# Side-chain substitutions at the interface between a nanobody and a signal peptidase

The target, an S26 family signal peptidase from Acetobacteraceae, possibly one domain of the full protein: MLTGLGLIAVPTVAGWQSRVFWNASASVPLGLYIAAPADDIALGDLVLVRPPETLAAFLGERGYLARGVPLLKHVAALPPQVVCAEGTAIIVDGGSVAHRRATDRLGRALPTWHGCHALEPGEVLLLNGGEPDSLDGRYFGPLPRTSIVARLRPVWITGRGP

The starting binder, a 113-residue nanobody: QVQLQESGGGLVQPGGSLRLSCAASGTSYLGNFLGWYRQAPGKERELVASIIGESDTNYAESVEGRFTISRDNVKNTLYLQMNSLKPEDTAMYYCRDDNHDSWGQGTQVTVSS

Co-folded model of the target and the binder:
């Protein structure tokens, strides 16, 4: 079930909308987050993601995410790590970190990728690996690093997401 | 840096077909977010076809059923098969690799009698 797509309800004040976010996404703990610069991204960071246009078009066509709505995902791999997709498993440096489904809840095929890739500079793998229903890099593969627009730090959260 | 080079454009009559190619160099593989864009004179560049991963494709409504995007990872090449071409398909066509933040130089497609 891909019900965990990120929806962000953001208080809009001049200059504040890029710095403070309320996360309503099922894939990440509900709560209020603050945006910080994305200059130095590390494994495990929670990041605000603007999907590349090709991914955004796909998400919009499927009704998974409205155009302009960002994703919230964790950094699961960075260069020069090796990422692989084998069967249902997503593997980073030899360890299984997530599993993918064949279809969404409407029975439509989800995107796949296969094989092993050493991440090149400018690529990042984004996964909410503990969330079976997260729509993330287990389906799309690595994203461009330029897709990351901010690091997120929790200010107040209600606990683990679903 | 990744270099993309389009080819296969040209002049064609309405109803004709063309096959565009986009060859990649400077990398061992094409990315997972690939697309063909076009820009007609006086208009904004628009996405006409995309492929996510190995086979998940999407098309602009104006070209659906007529255009087919595909990729060949052995040759590091992205393709656009364009059938049933119409005068409104006339544009400069560009390939894009979002993972490598790379654009091709463009290839002109002109559909006229």
């Amino acid at each position: 079930m891909l019900t965990g797509l990120g929806l962000i309800a953001v208080p809009t004040v001049a200059g504040w909308q890029s710095r403070v976010f309320w996360n309503a996404s099922a894939s990440v703990p509900l709560g209020l987050y603050i945006a910080a610069p994305a200059d130095d991204i590390a494994l495990g960071d929670l990041v605000l993601v603007r999907p590349p246009e090709t991914l955004a078009a796909f998400l919009g066509e499927r009704g998974y995410l409205a155009r302009g709505v960002p994703l919230l995902k964790h950094v699961a791999a960075l260069p020069p790590q090796v990422v692989c997709a084998e069967g249902t498993a997503i593997i980073v440096d030899g360890g299984s970190v997530a599993h993918r489904r064949a279809t969404d809840r409407l029975g439509r095929a989800l995107p796949t990728w296969h094989g092993c890739h050493a991440l090149e500079p400018g690529e990042v793998l984004l996964l909410n690996g503990g969330e079976p229903d997260s729509l993330d890099g287990r389906y799309f593969g690595p994203l461009p690093r330029t897709s990351i627009v901010a690091r997120l730090r929790p200010v107040w959260i209600t606990g683990r997401g679903p | 840096q990744v270099q993309l080079q389009e080819s296969g454009g040209g002049l064609v009559q309405p109803g004709g077909s063309l096959r565009l190619s986009c060859a990649a160099s400077g990398t061992s593989y094409l990315g997972n977010f690939l697309g063909w864009y076009r820009q007609a004179p006086g208009k904004e560049r628009e996405l006409v076809a995309s492929i996510i991963g190995e086979s998940d494709t999407n098309y602009a409504e104006s070209v659906e059923g007529r255009f087919t995007i595909s990729r060949d990872n052995v040759k590091n090449t992205l393709y656009l098969q364009m059938n049933s071409l119409k005068p409104e398909d006339t544009a400069m066509y560009y390939c894009r690799d979002d993972n490598h933040d790379s654009w091709g130089q463009g290839t002109q497609v002109t559909v006229s009698s």

The site includes a helical stretch of the target running from Glu53 to Arg62, preceded by Pro52, along with the segments from Pro111 to His114 and from Tyr139 to Pro144. The nanobody meets it with all three complementarity-determining regions (CDRs) and with framework residues Tyr37 and Leu47. Numbering is sequential along each chain and follows no antibody scheme.

All structures and changes in binding described here come from computation on predicted interfaces, and none is measured. Each variant carries substitutions in the binder and is compared with the working design, the best found up to that point.

## The target helix and the CDR3 contacts

Asn58Arg is predicted to boost binding and enters the working design. The original CDR2 asparagine rests against the target's Glu61, whereas arginine forms a salt bridge with it and also packs on target Phe58. Binder Tyr37 gains a hydrogen bond to the backbone of target Thr54. These gains apparently outweigh placing a positive charge near the target's Arg62.

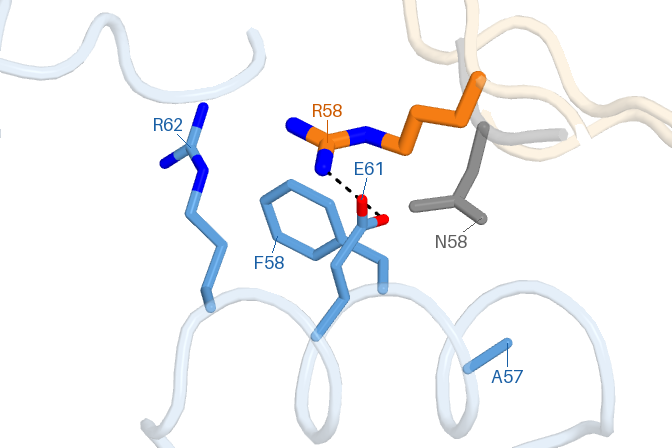
Asn58Arg beside target Phe58, Glu61 and Arg62, with the old side chain in gray, the new one in orange and target residues in blue. Dashes in these pictures mark polar contacts in a single prediction; only those that persist from model to model count as bonds in the text.

Gly35Thr + Asn99His is disfavored by the calculation and is dropped. In CDR1, threonine adds a hydrogen bond to target Thr54, which glycine only grazes. In CDR3, histidine gives up the asparagine's hydrogen bonds to the backbone of target Phe140 and Pro142, instead bonding to Glu123 and packing along Pro142, Leu143 and Pro144. The binder also shifts, and the loss cannot be assigned to either substitution alone.

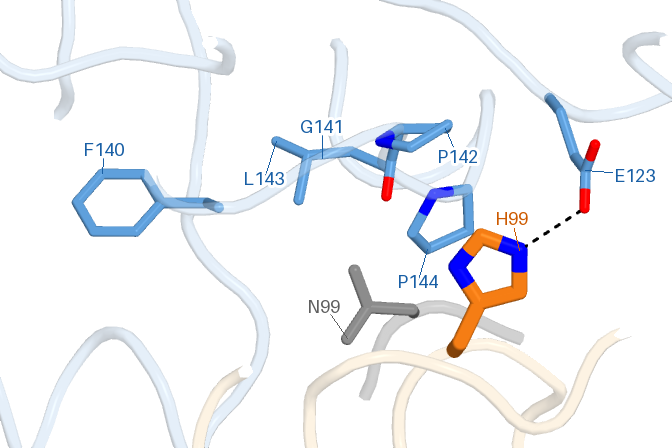
Asn99His near target Glu123 and the segment from Phe140 to Pro144.

Asn99Leu comes out behind in the prediction, so asparagine stays. Leucine covers the same target residues as histidine but has no polar group to bond with the backbone. Elsewhere, binder Asn32 changes its hydrogen-bond partners and binder Phe33 leaves target Phe58 for Leu143. Added bulk at position 99 may disturb its neighbors more than the new packing is worth.

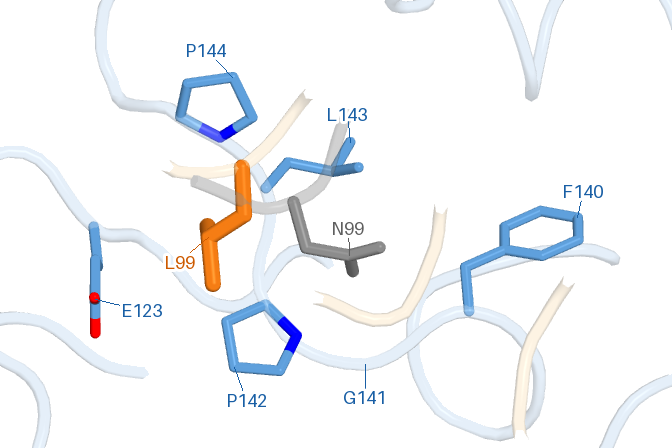
Asn99Leu with target Glu123, Phe140, Pro142, Leu143 and Pro144.

Asp98Val + Asn99His is computed to be strongly unfavorable and is discarded. No reliable binding arrangement emerges, so the new contacts are unknown. The aspartate being replaced hydrogen-bonds to the side chain of target Thr54 and to the backbone of Thr54 and Leu55. A valine side chain can do none of this, although the histidine may share responsibility.

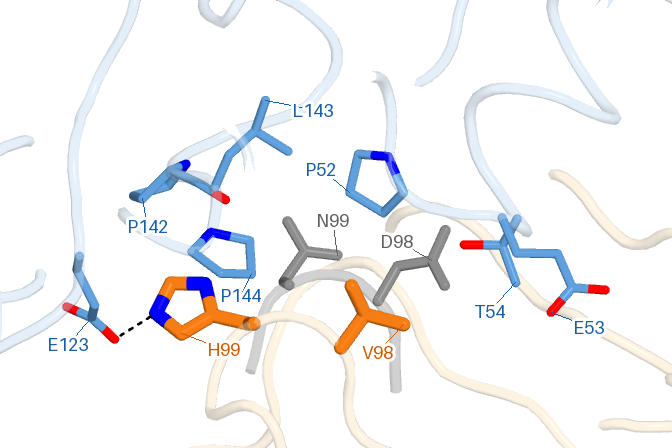
Asp98Val + Asn99His with target Pro52 to Thr54, Glu123 and Pro142 to Pro144.

Asp98Gly by itself is predicted to diminish binding sharply and is not kept. Glycine loses the aspartate's hydrogen bonds and its packing on target Pro52 and Thr54, leaving only a faint contact with Pro144. Backbone NH groups at the start of a helix lack partners within the helix, and a carboxylate suits them well. Removing such a cap is the likely cost here.

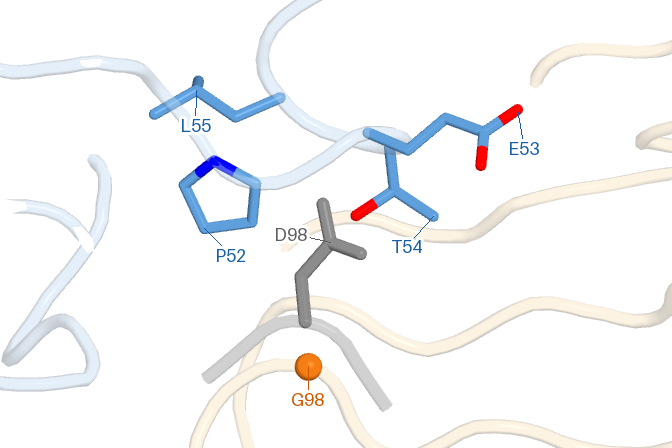
Asp98Gly beside target Pro52, Glu53, Thr54 and Leu55.

Gly53Val + Asp98Glu is favored by the calculation, and both substitutions are carried forward. In CDR2, where glycine scarcely reaches the target, valine packs on Pro111, Thr112, Trp113 and Phe140. The longer glutamate retains the carboxylate and the bond to the target's Thr54 side chain, while its backbone partners become Glu53 and Thr54. The binder shifts, bringing its Phe33 onto target Pro52 and Leu143. Filling a largely nonpolar patch while preserving the cap is a plausible explanation, but the contributions are not separable.

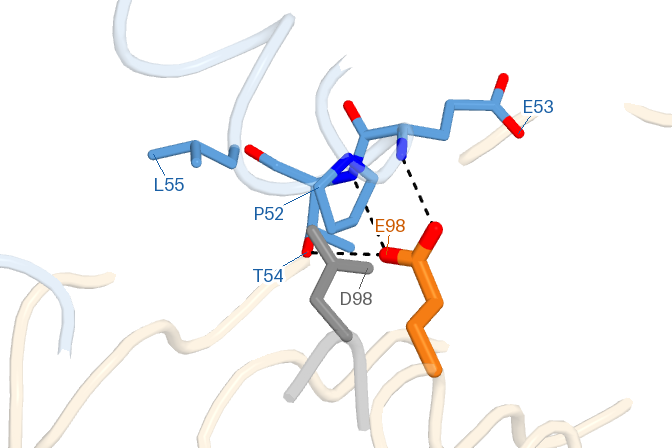
Asp98Glu at target residues Pro52 to Leu55.

Arg58Asn, which restores the starting residue, comes out ahead in the prediction and joins the working design. Asparagine lies against target Ala57 and Glu61, giving up the salt bridge but also removing the like charge near Arg62. Arginine makes that same salt bridge in both backgrounds, so the contacts do not fully explain the reversal. The shifted pose may have changed the balance between attraction and repulsion.

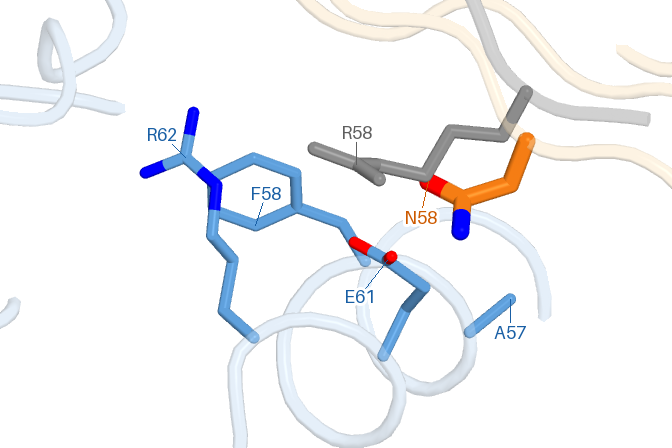
Arg58Asn with target Ala57, Phe58, Glu61 and Arg62.

Leu34Ala + Asn99Phe is computed to be unfavorable and is set aside. Binder position 34 hardly contacts the target with either side chain, though shrinking it could affect the nanobody's own core. Phenylalanine at 99 trades the hydrogen bond to the target's Pro142 backbone for packing on Glu123 and Pro142 to Pro144, while binder Phe33 loses touch with Pro144. This agrees with the earlier bulky replacements at 99 without isolating the cause.

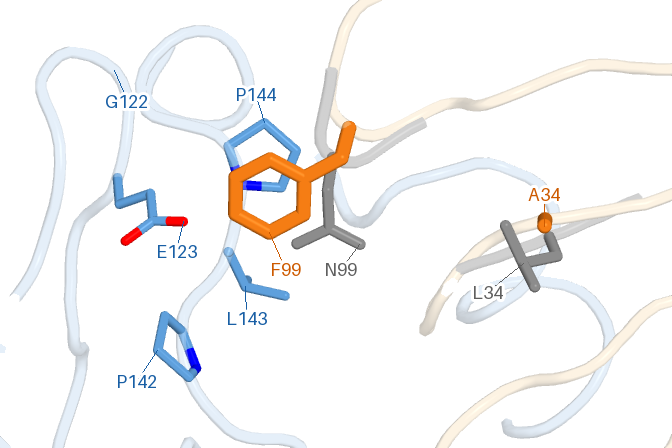
Leu34Ala + Asn99Phe with target Glu123, Pro142, Leu143 and Pro144.

## The surface around Phe140 and its rim

Phe33Leu leaves predicted binding essentially unchanged, and phenylalanine is retained. The CDR1 ring lies among target Pro52, Leu55, Phe140, Leu143 and Pro144, of which leucine keeps only Pro52. New packing by binder Val53 on target Thr112, and by binder Glu98 on target Thr54, may compensate. An aromatic ring is evidently not required by the calculation.

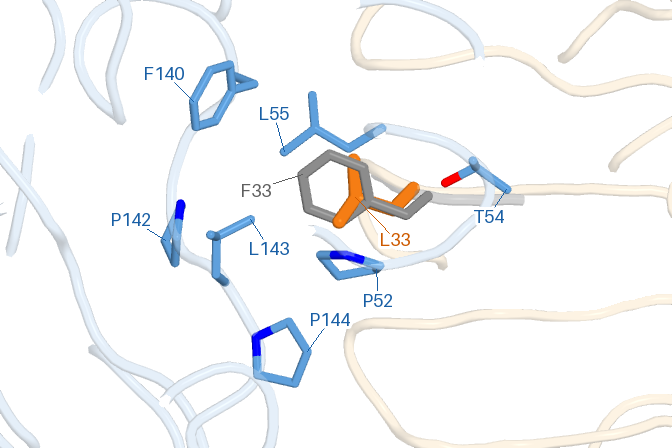
Phe33Leu among target Pro52, Leu55, Phe140, Leu143 and Pro144.

Val53Ala + Ser55Phe is predicted to diminish binding and is not adopted. Alanine only brushes the target, losing the valine's packing on Pro111, Trp113 and Phe140. Neither serine nor phenylalanine at binder position 55 makes a lasting contact. The lost valine packing is therefore the likelier cause, although an indirect effect of phenylalanine on CDR2 remains possible.

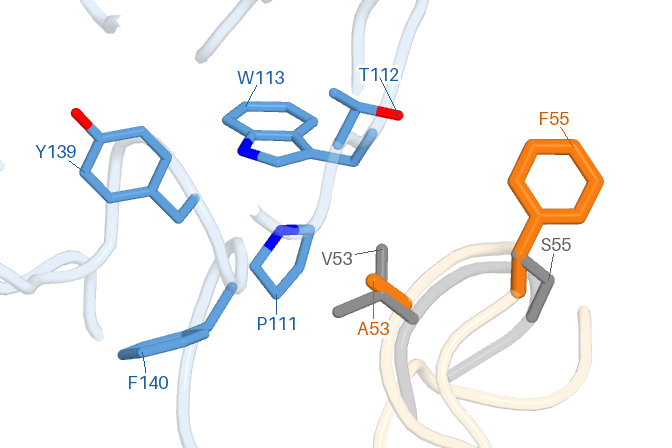
Val53Ala + Ser55Phe with target Pro111, Thr112, Trp113, Tyr139 and Phe140.

The calculation disfavors Phe33Tyr, leaving the working design as it is. Tyrosine gains a hydrogen bond to the backbone of target Phe140 and still touches Leu55 and Leu143, but it no longer packs on Pro52, Phe140 or Pro144. Accommodating the hydroxyl probably displaces the ring within this nonpolar hollow, at a cost the new bond does not repay.

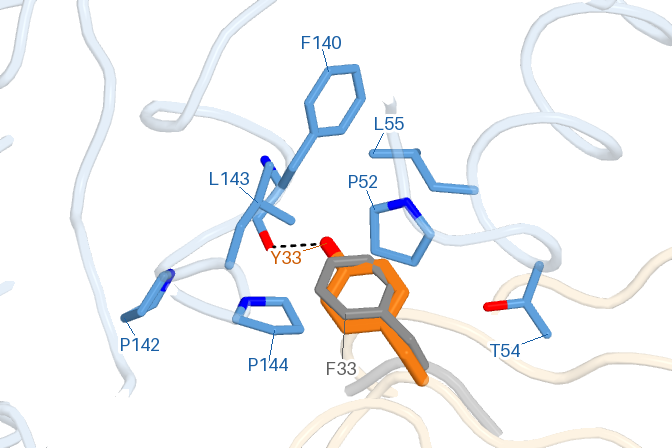
Phe33Tyr with target Pro52, Leu55, Phe140, Leu143 and Pro144.

Asn99Ala is computed to be neutral and is not carried forward. Alanine loses the hydrogen bond to the target's Pro142 backbone and makes only glancing contact with Pro144. That bond thus appears dispensable, which suggests that the larger replacements at this position suffer more from their bulk than from its loss.

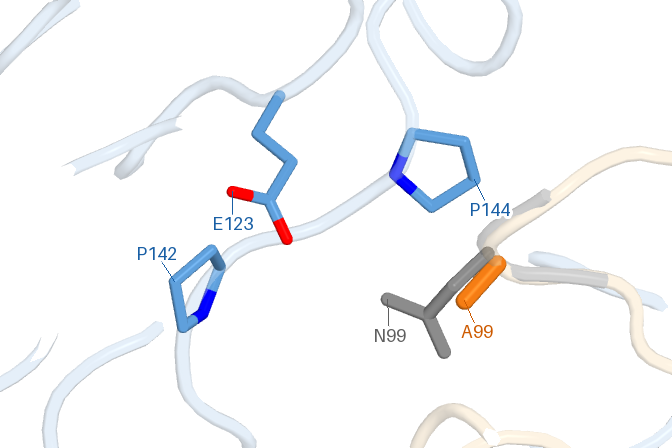
Asn99Ala near target Glu123, Pro142 and Pro144.

Asp56Asn comes out about level in the prediction, and aspartate remains. This CDR2 residue packs on target Phe58 and Pro111 in either form, but the neutral amide gives up the salt bridge to Arg62. The charge pair seems to contribute little, as is common when water competes for both partners.

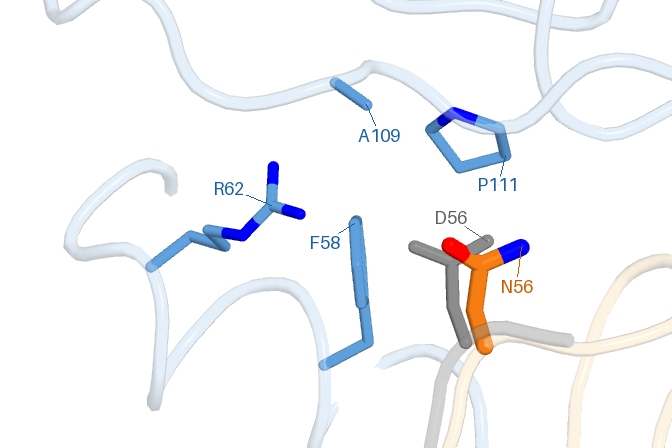
Asp56Asn with target Phe58, Arg62, Ala109 and Pro111.

Phe33Trp falls far behind in the prediction and is rejected. The indole keeps contact with target Leu55, Phe140 and Leu143 and hydrogen-bonds to the Pro142 backbone, but loses Pro52 and Pro144. Binder Ile52 also comes away from target Leu55. The larger ring is probably too big for the hollow to accept without disturbing nearby packing.

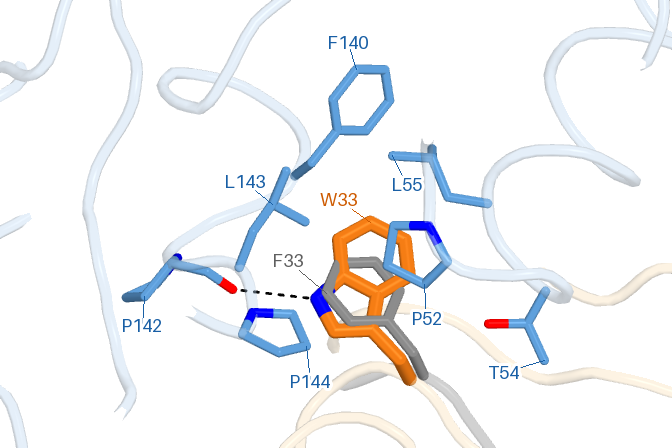
Phe33Trp among target Pro52, Leu55, Phe140, Pro142, Leu143 and Pro144.

Phe33Ile is strongly disfavored by the calculation and is also dropped. Isoleucine packs only on target Thr54 and Leu55, while binder Ser50 and Ile52 lose their contact with Thr54 and binder Tyr37 moves its hydrogen bonding from target Glu53 to Thr54. Since leucine is equally large and is tolerated, size alone cannot be the explanation. Branching next to the backbone may be what unsettles the interface.

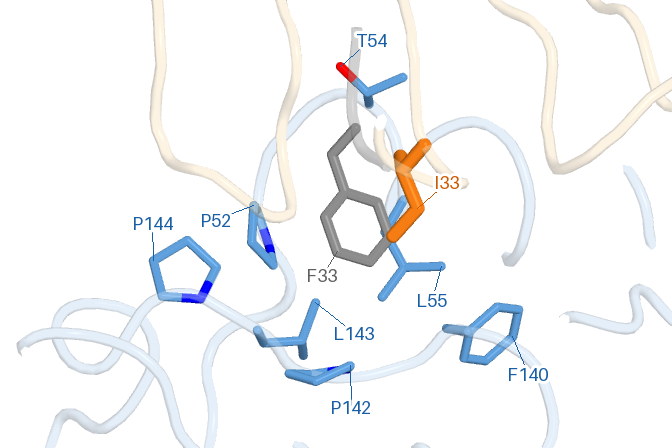
Phe33Ile with target Pro52, Thr54, Leu55, Phe140 and Leu143.

## The binder face around Thr54 of the target

Ser50Trp + Val53Tyr is predicted to diminish binding greatly and is discarded. Tryptophan touches target Thr54, as serine does, and finds no further partner. Tyrosine reaches Thr112 but leaves the valine's patch of Pro111, Trp113 and Phe140. Binder Phe33 and Ile52 also lose packing, which is consistent with crowding by one or both new rings.

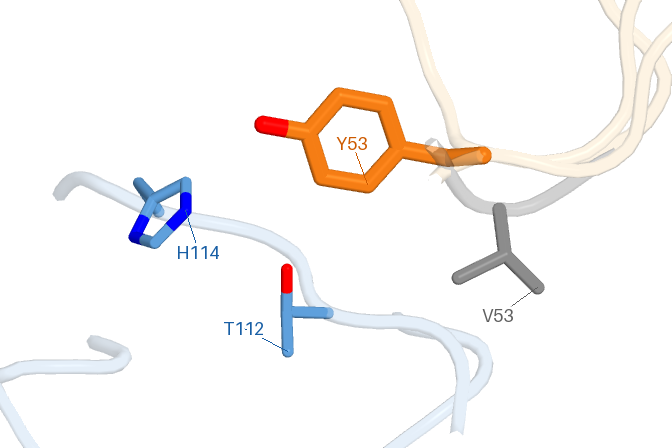
Val53Tyr near target Thr112 and His114, with the old binder superimposed on the new pose.

Phe33Trp + Glu98Asp is computed to be highly unfavorable, so neither substitution is kept. Aspartate resumes its earlier hydrogen bonds to target Thr54 and Leu55. Tryptophan packs on Leu55, Phe58 and Phe140 and bonds to the Phe140 backbone, but again loses Pro52 and Pro144, while binder Leu47 and Ser50 leave target Thr54. Because tryptophan alone already causes a large predicted loss, this variant says little about aspartate versus glutamate.

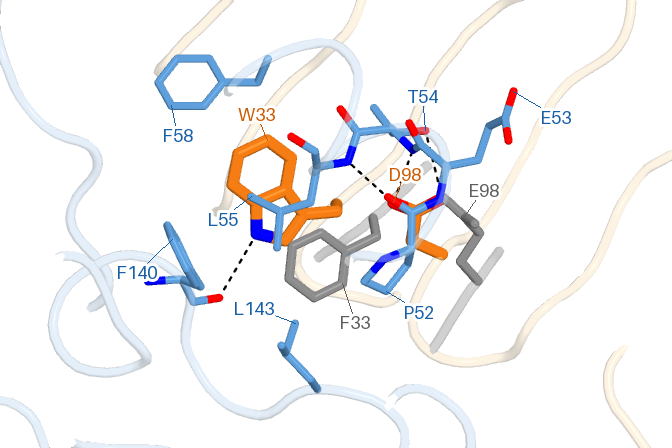
Phe33Trp + Glu98Asp with target Pro52 to Leu55, Phe58, Phe140 and Leu143.

Ser50Pro + Glu98Leu comes out far behind in the prediction and is not retained. Proline still contacts target Thr54, and leucine packs on Pro52 and Thr54, but the glutamate's hydrogen bonds are gone. The pose shifts, and binder Asp56 loses its packing on target Phe58 and Pro111. Loss of the helix cap fits the other variants lacking an acid at 98, although proline may also strain the binder's backbone.

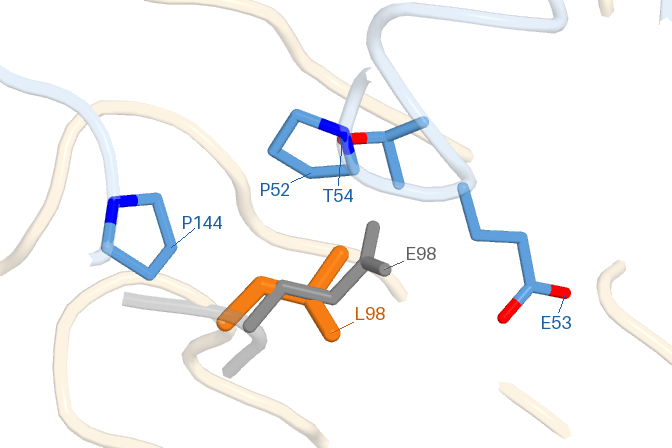
Glu98Leu beside target Pro52, Glu53, Thr54 and Pro144.

## The resulting interface

The best design overall is the one reached with Arg58Asn, and it differs from the start only by Gly53Val + Asp98Glu. The calculation strongly favors it over the starting nanobody and models its interface with confidence.

Its sequence is: QVQLQESGGGLVQPGGSLRLSCAASGTSYLGNFLGWYRQAPGKERELVASIIVESDTNYAESVEGRFTISRDNVKNTLYLQMNSLKPEDTAMYYCRDENHDSWGQGTQVTVSS

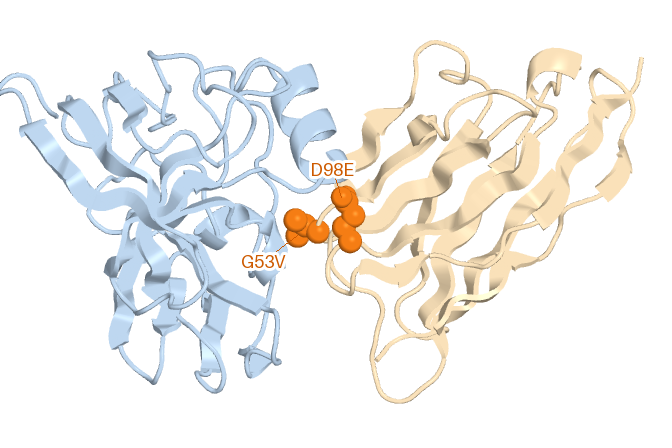
The whole final complex, with the target in pale blue, the binder in pale orange and the side chains that differ from the start as orange spheres.

The predictions favor a carboxylate at binder position 98, placed to hydrogen-bond with the start of the target helix around Thr54. Both aspartate and glutamate can serve, whereas every variant without an acid there falls far behind. They also favor a compact hydrophobic residue at binder position 53, against target Pro111, Trp113 and Phe140, although the support for valine comes entirely from paired substitutions.

At binder position 33, the nonpolar hollow formed by target Pro52, Leu55, Phe140, Leu143 and Pro144 is predicted to accept phenylalanine or leucine. Tyrosine is disfavored, and tryptophan and isoleucine much more so. Binder Tyr37, Leu47, Ser50 and Ile52 complete the packing on the helix. Of these, only Ser50 is varied, and the paired variants with tryptophan or proline there both fare poorly.

Elsewhere, the predictions favor asparagine or alanine over bulky residues at binder position 99. Salt bridges to the target's Glu61 and Arg62 offer no dependable computed gain: binder position 56 tolerates a neutral amide, and position 58 prefers asparagine to arginine once Val53 and Glu98 are present. Overall, the calculation favors a capped helix and closely fitting nonpolar side chains over added bulk or charge.